A phenylalanine lies on the helical surface of the target, a helix-turn-helix protein from Halomonas, with valine, methionine and leucine side chains nearby and charged residues around them. The design that meets this surface is a 67-residue minibinder with three helices. Every structure and binding effect described here is a computed estimate, and none has been measured.

Target sequence: MPRRKPTDEEKRRMWAAISKAAMDYHDHHQERGLGVLIADDAGVKAQSVSDWKSLKTAPSDKILIRLASKYGVSAAELAGEDAPTQAGLATDEALRLAGELTSTVTKAALPEGSVEQFSAVMEKAHELVMQGKGEDEAYGILFRYALAIREEAPPTD

Starting binder: RSERFLRRLSAFLRRLAERADRGERITSDELREAFRELLRSTGVDPQYEPFSEFLDRFVEAVERAQQ

Computed backbone of the complex, before any changes:
Amino acid sequence: MPRRKPTDEEKRRMWAAISKAAMDYHDHHQERGLGVLIADDAGVKAQSVSDWKSLKTAPSDKILIRLASKYGVSAAELAGEDAPTQAGLATDEALRLAGELTSTVTKAALPEGSVEQFSAVMEKAHELVMQGKGEDEAYGILFRYALAIREEAPPTD
Amino acid sequence: RSERFLRRLSAFLRRLAERADRGERITSDELREAFRELLRSTGVDPQYEPFSEFLDRFVEAVERAQQ
Repeated sequence: MPRRKPTDEEKRRMWAAISKAAMDYHDHHQERGLGVLIADDAGVKAQSVSDWKSLKTAPSDKILIRLASKYGVSAAELAGEDAPTQAGLATDEALRLAGELTSTVTKAALPEGSVEQFSAVMEKAHELVMQGKGEDEAYGILFRYALAIREEAPPTD
Repeated sequence: RSERFLRRLSAFLRRLAERADRGERITSDELREAFRELLRSTGVDPQYEPFSEFLDRFVEAVERAQQ
């Protein structure tokens, strides 16, 4: 049992971390039905999970440890230490650029691209942006990369 | 963090590719919601437009792979 009551922001981070870990564990990447799976994993009623999602309550430390053990993550992660935050504001421009580059290049070079090709281009685009490449340089590199993987794996499209 | 984003994106896309290769059905709504959750988990607003066009093309690619 926590000694102090968590804030609404802390409860939101806990829910985000728990729901993310459960989605990864169950390979269930939609919100419908997720609460029932989490309730089963935690050994609680579905209403308790609904209350966590609505920030009405927070899971106890005992429950966090149980879920962390099952999901293969640390209890600290579920307590919100690695929860998604607006910290991405410092990287919003990087993600914006990566998205625009990926969209432009896949439209131009991979109009009938496979899931694997799109994944590879997105990963490369993000890598180039995080290396500090300018937009024009990143575009040139990414476009050549997309053409290369198109030539390498033609059989799916 | 870029490393955290890259790791989660790679795992997400790899998992989807493996499901599609096994012939497992993945609905368009599942894909869109899962991708929005990925953006949210990295601190990006899921309504943020830089990925919307890519998401549409990505969903189309998954649908082709499932046919």

That phenylalanine is the target's Phe118, and the binder's third helix initially lies across it and Val115, while the first helix reaches Leu95 and Met122. Each round makes one or two substitutions in the incumbent, the best design so far, and compares the variant with it.

Is F54N predicted to weaken or strengthen the binder's association with the target? To weaken it. The binder's Phe54, in the third helix, rests against the target's Thr102 and Phe118 and makes a backbone hydrogen bond to Ser103. With asparagine there, the complex cannot be placed reliably. A small polar amide is probably a poor replacement for a ring covering a largely nonpolar patch, and Phe54 stays.

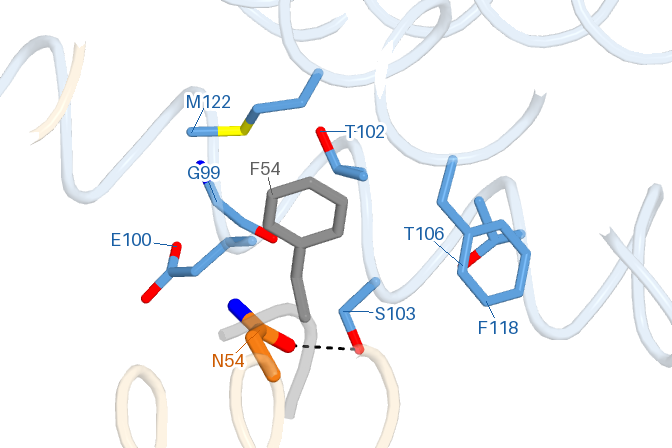
F54N near the target's Thr102, Ser103, Phe118 and Met122, with the old side chain gray, the new one orange and target residues blue. Here and below, any dashes link polar atoms that lie close in one sampled model; the text counts only contacts that most of the models share.

Does the variant with E30K and E53M hold the target more tightly? Seemingly not; its predicted grip loosens. The binder's Glu30, in the second helix, has no regular target partner, whereas Glu53 hydrogen-bonds to the target's Ser103 and forms a salt bridge with Lys107. Methionine cannot reproduce that pairing, which may matter, but the variant's position is uncertain and neither substitution is tested alone. Both are dropped.

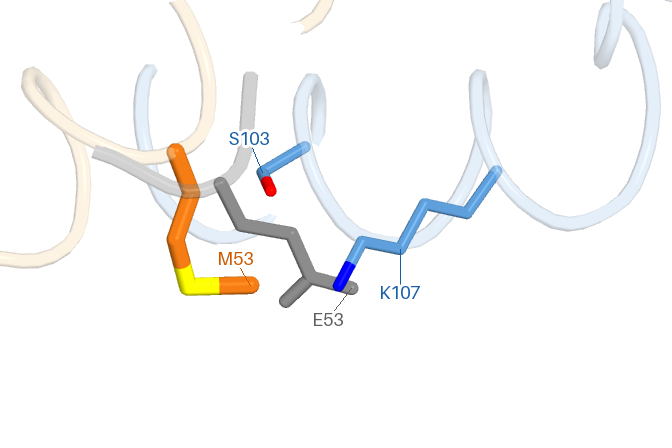
E53M beside the target's Ser103 and Lys107.

Would the variant with L6M and F58I be expected to bind less well than the incumbent? No, it would bind better. In the first helix, Leu6 only grazes the target's His126, while the longer, flexible Met6 settles against Leu95, Met122, Glu123 and His126. In the third, Ile58 keeps Phe58's contact with the target's Phe118 but gives up Val115.

The binder also shifts. Its Ser2 gains a hydrogen bond to His126 and its Leu13 meets Val115, while Val44, Phe51 and Val62 lose touch with the target's Leu95, Gly99 and Val115, respectively. Fuller nonpolar contact is a plausible explanation, although the credit cannot be divided. This pair makes the new incumbent.

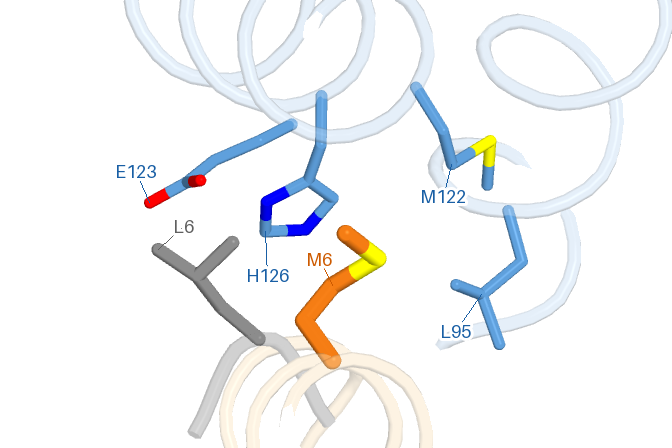
L6M among the target's Leu95, Met122, Glu123 and His126.

Is the binder predicted to be worse after E3M and A61G? Yes, it binds worse in the model. Its Glu3 merely brushes the target's His126 and Met130, but Ala61 sits against Ser114 and Phe118. Glycine removes that methyl group and tends to destabilize helices, so it is a reasonable suspect. The variant has no dependable placement, however, and E3M may contribute. Neither is kept.

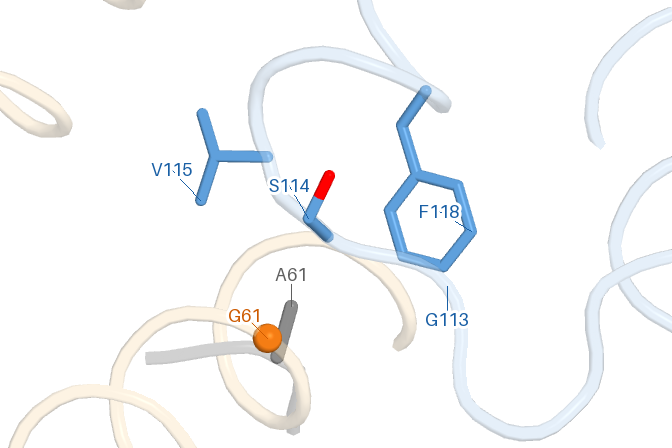
A61G near the target's Ser114, Val115 and Phe118, with the variant laid onto the earlier design's pose.

Does E53D push the predicted affinity up or down? Neither, it seems. The binder's Glu53 now makes only glancing contact with the target's Ser103 and Lys107. The shorter aspartate keeps the negative charge and forms a salt bridge with Lys107, while the binder's Arg8 loses its bridge to Asp24. The gain and loss may offset each other, and glutamate remains.

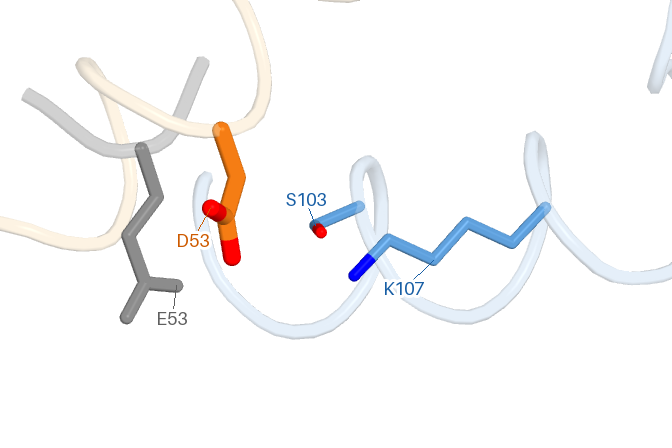
E53D beside the target's Ser103 and Lys107.

Does S10K weaken or strengthen the modelled association? It does neither. This first-helix position has no consistent target contact as either serine or lysine, so the added charge finds no partner. Elsewhere, the binder's Phe54 loses contact with the target's Met122, at no evident cost. The incumbent stands.

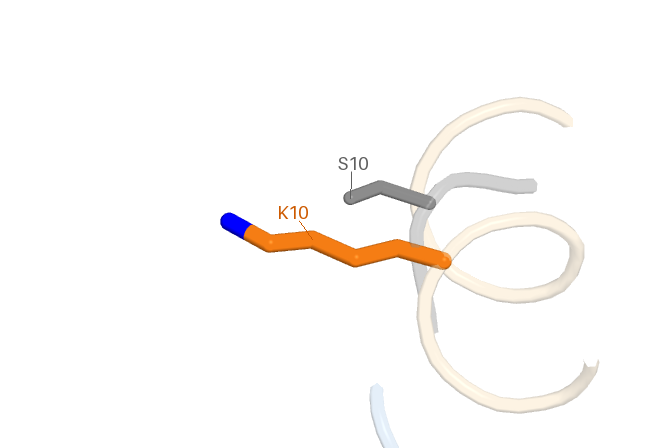
S10K, with no target residue close enough to be drawn.

Is the variant with R4M and R14Y predicted to hold on more tightly? Seemingly not; its grip stays similar. The binder's Arg4 touches the target's Val73 and pairs with Glu77, and methionine does neither. Position 14, also in the first helix, stays free of the target with either side chain. As the binder shifts, its Ser2 meets Thr91 and its Leu16 leaves Val115. Arg4's salt bridge appears dispensable in this combination, but the pair is not adopted.

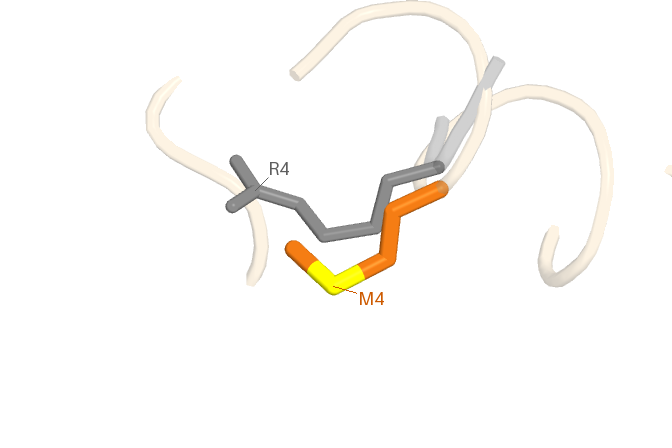
R4M, with the old binder laid onto the new pose and no target residue near enough to draw.

Would R7K be expected to bind less well than the incumbent? No, about as well. The binder's Arg7, in the first helix, just skims the target's Gly72, and lysine has no lasting contact. With the charge preserved and so little to lose, a neutral result makes sense. Arg7 stays.

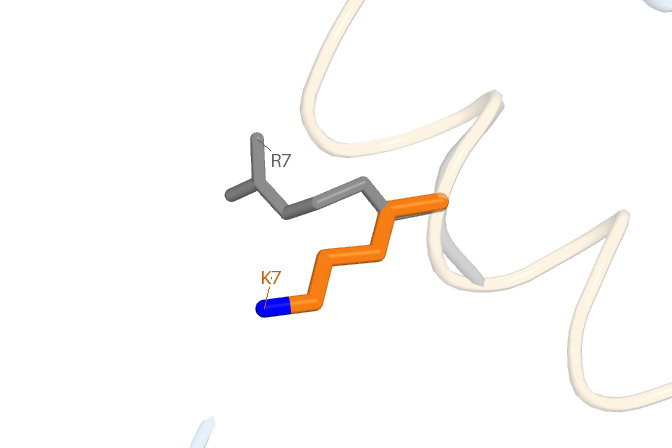
R7K, with the old binder laid onto the new pose and no target residue within drawing range.

Is the binder worse in the model after S41D and Y48Q? No, it binds about the same. In the second helix, Ser41 touches the target's Lys20, and aspartate turns that contact into a salt bridge. In the following loop, Tyr48 leans on the target's Arg96, which glutamine hardly reaches. The binder's Leu16 also leaves Val115. The new charge pair could be offsetting these losses, or all may matter little. Neither substitution goes forward.

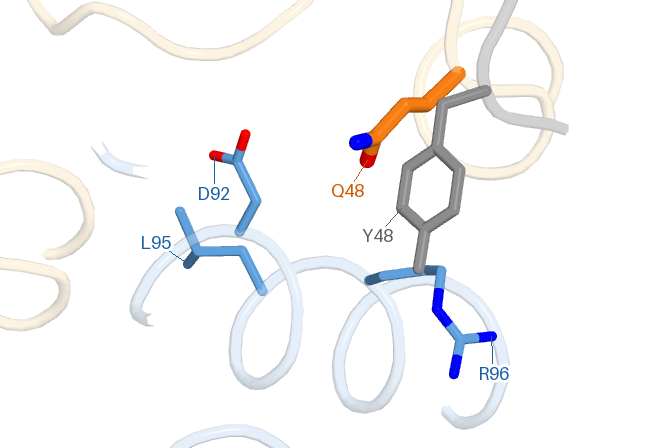
Y48Q near the target's Asp92, Leu95 and Arg96.

Does R1Q move the predicted affinity up or down? In neither direction, it seems. Arg1, at the binder's tip, has no settled partner, and glutamine makes only faint contact with the target's Asp92. The bridge from the binder's Arg8 to Asp24 also disappears. The terminus probably contributes little with either residue, and the incumbent is retained.

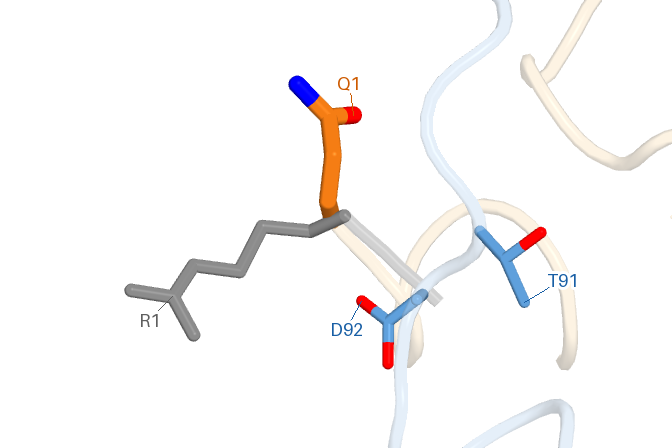
R1Q near the target's Thr91 and Asp92.

Is Y48A predicted to weaken or strengthen the association? It does neither. Cutting the binder's loop tyrosine down to a methyl group removes its contact with the target's Arg96, and nothing replaces it. This suggests that the tyrosine supplies little net benefit, although it stays for lack of an improvement.

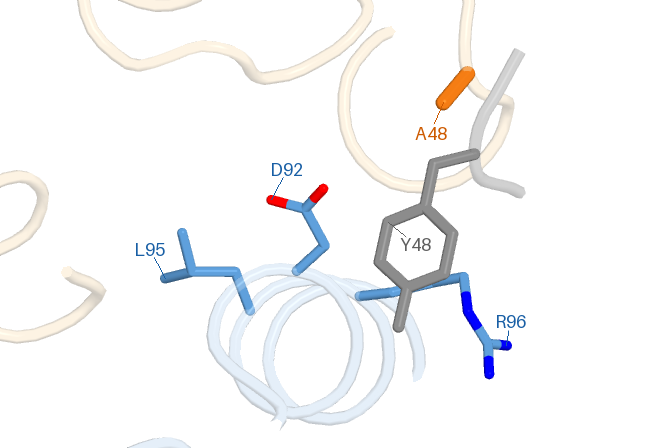
Y48A near the target's Asp92, Leu95 and Arg96.

Does the variant with E37N and R57V hold on more tightly? Seemingly not; its predicted grip loosens greatly. The binder's Glu37, in the second helix, forms a salt bridge with the target's Lys20. Arg57, in the third, lies against Lys107 and Phe118 and hydrogen-bonds to the backbone of Leu110 and Pro111. Asparagine lacks glutamate's charge, and valine's side chain cannot form hydrogen bonds. Either loss could matter, but the variant cannot be positioned with confidence and the cause remains unresolved. Both are discarded.

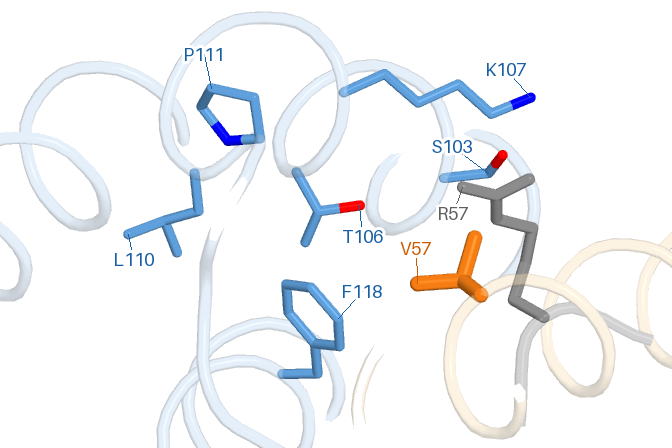
R57V among the target's Thr106, Lys107, Leu110, Pro111 and Phe118.

Would F5Y be expected to bind less well than the incumbent? Yes, less well. The binder's Phe5, in the first helix, rests on the target's Leu95, and the tyrosine variant yields no trustworthy arrangement. The only addition is a hydroxyl group, which may be crowded or left without a hydrogen-bond partner in these nonpolar surroundings. Phe5 is kept.

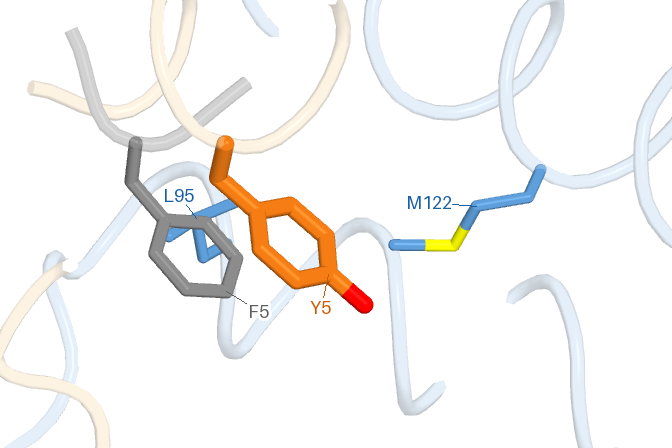
F5Y beside the target's Leu95 and Met122.

Is the binder predicted to be worse after E3D? No, it binds about the same. Its Glu3 lightly touches the target's His126 and Met130, and the shorter aspartate grazes only His126. Arg8 of the binder again lets go of Asp24. Trimming such a peripheral side chain while keeping its charge apparently matters little, and the incumbent is unchanged.

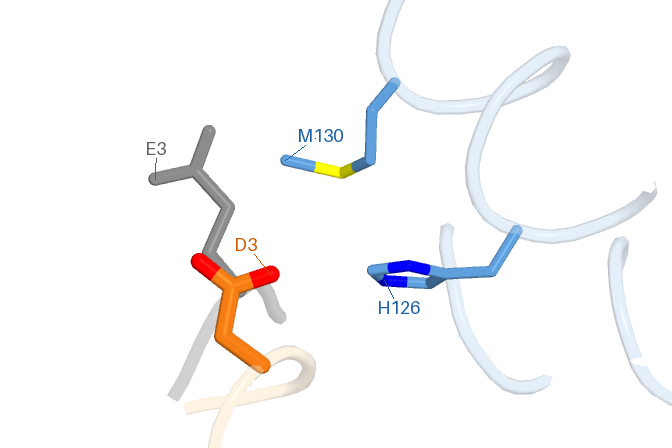
E3D near the target's His126 and Met130.

Do R1S and Y48F push the predicted affinity up or down? Up. The binder's first residue remains unengaged, and Phe48 lies against the target's Arg96 just as tyrosine does. The bridge from the binder's Arg8 to Asp24 is lost, so the contacts do not explain the gain. A ring without a hydroxyl may suit this spot, but neither substitution is isolated. Both enter the incumbent.

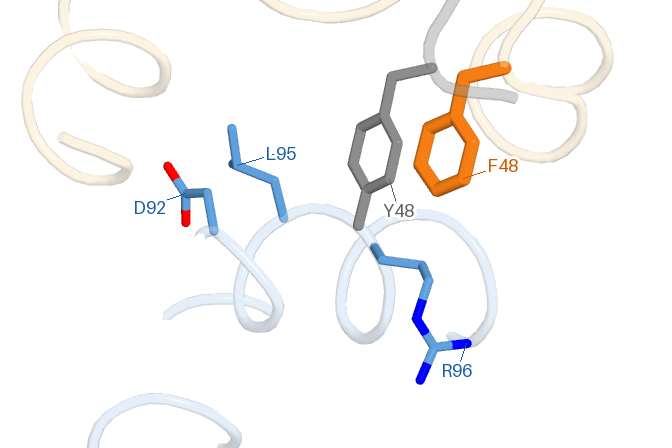
Y48F near the target's Asp92, Leu95 and Arg96.

Does R4E weaken or strengthen the modelled association? Neither. Reversing the charge removes the binder's contact with the target's Val73 and its salt bridge to Glu77, and the binder's Arg57 loses a hydrogen bond to Thr106. Together with the earlier methionine variant, this suggests that position 4 bears little of the load. Arg4 remains.

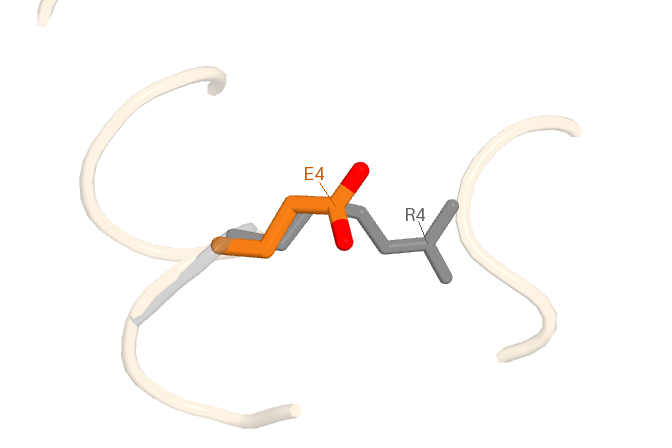
R4E, with the old binder laid onto the new pose and no target residue close enough to show.

Is the R57N variant predicted to hold the target more tightly? Seemingly yes. In the incumbent, Arg57 hydrogen-bonds to the target's Thr106 and to the backbone of Thr106 and Leu110, and lies against Lys107 and Phe118. Asparagine keeps a hydrogen bond to Thr106 and the Phe118 contact, while the binder's Glu53 settles against Ser103. A compact, neutral amide may preserve what is useful without putting a positive charge beside Lys107. The valine tried earlier is also compact and neutral, but it cannot supply that bond and comes with a second substitution. Asn57 is carried forward.

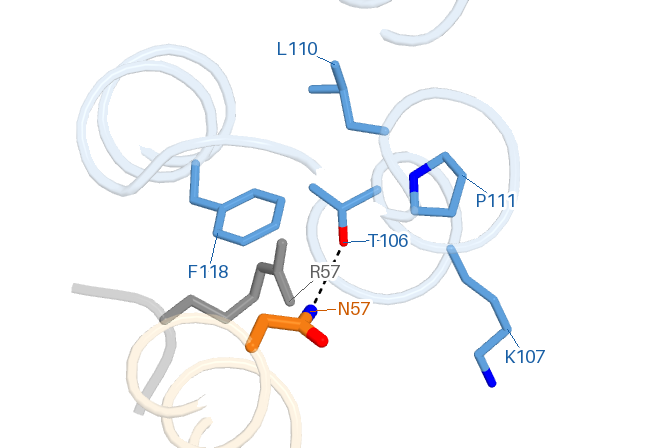
R57N among the target's Thr106, Lys107, Leu110, Pro111 and Phe118.

Would S10K, tried now, be expected to bind less well than the incumbent? No, it would bind better. In this background the binder's Ser10 hydrogen-bonds to the target's Glu123, and lysine both lies against that glutamate and forms a salt bridge with it. Elsewhere, the binder's Ser2 meets Thr91, Arg7 pairs with Glu77 and Phe51 regains Gly99, while Arg4 loses a bridge to Asp24.

The same substitution is neutral in the earlier round, where it has no partner. The intervening R1S, Y48F and R57N may have seated the binder so that Glu123 is within reach. Lys10 joins the incumbent.

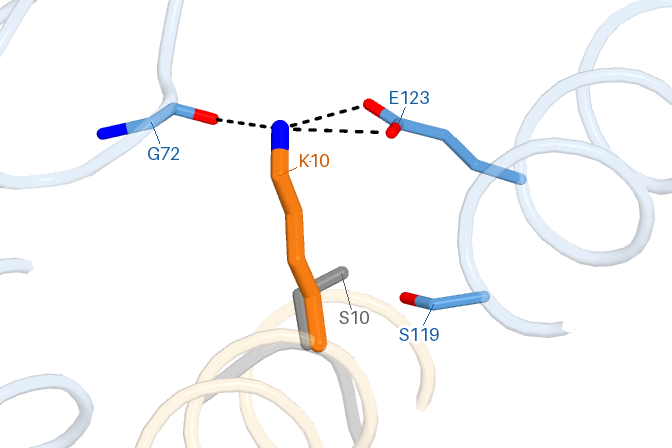
S10K near the target's Gly72, Ser119 and Glu123, with the old binder laid onto the new pose.

Is the binder predicted to be worse after F35M? Yes, it binds far worse in the model. Neither side chain at this second-helix position makes steady contact with the target. Yet the binder's Phe51 leaves Gly99 and Glu53 leaves Ser103, while Pro50 meets Gly99 and Glu100 and Arg4 pairs with Asp24. These exchanges hardly explain so large a drop. Phe35 may brace the binder's own core and so keep the third helix aligned. It stays.

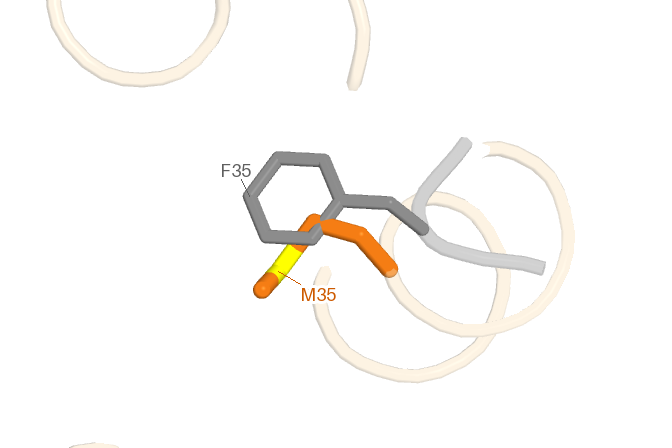
F35M, with no target residue close enough to be drawn.

The best design overall carries R1S, L6M, S10K, Y48F, R57N and F58I. It is predicted to bind far better than the starting design, and its interface is modelled with confidence.

Final binder: SSERFMRRLKAFLRRLAERADRGERITSDELREAFRELLRSTGVDPQFEPFSEFLDNIVEAVERAQQ

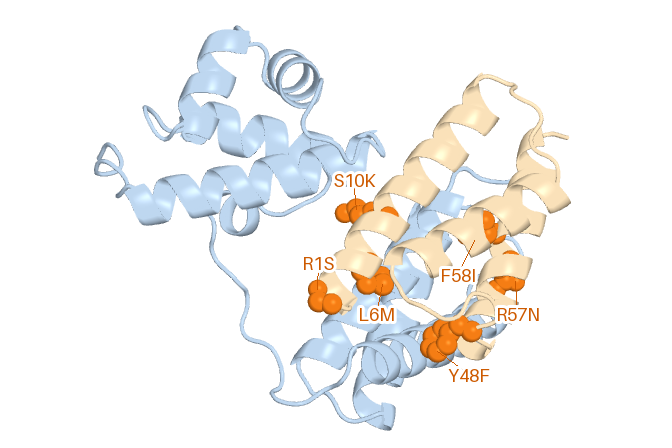
The whole final complex, with the target pale blue, the binder pale orange and side chains that differ from the start as orange spheres.

The predictions favor a binder that covers the target's Leu95, Val115, Phe118 and Met122 with nonpolar side chains. Binder Phe5, Met6 and Phe51 gather on Leu95, with the latter two also reaching Met122. Phe54, Ile58 and Ala61 line Phe118, while Leu13 and Ala17 help cover Val115. Phenylalanine is preferred to tyrosine at position 5 and to asparagine at 54. The support for Met6, Ile58 and Ala61 comes from paired substitutions, as does that for Phe48 against the target's Arg96.

Around this patch, the predictions favor polar groups with a partner in reach: a compact amide at binder position 57 for the target's Thr106, lysine at 10 for Glu123 and, more tentatively, an acid at 53 for Lys107. Binder positions 1, 3, 4 and 7 tolerate some change, and a salt bridge gained or lost at the margin need not alter predicted affinity. What the models discourage is adding polar groups to the nonpolar center or giving up the ring of the binder's Phe35, which seems to support the interface without touching the target.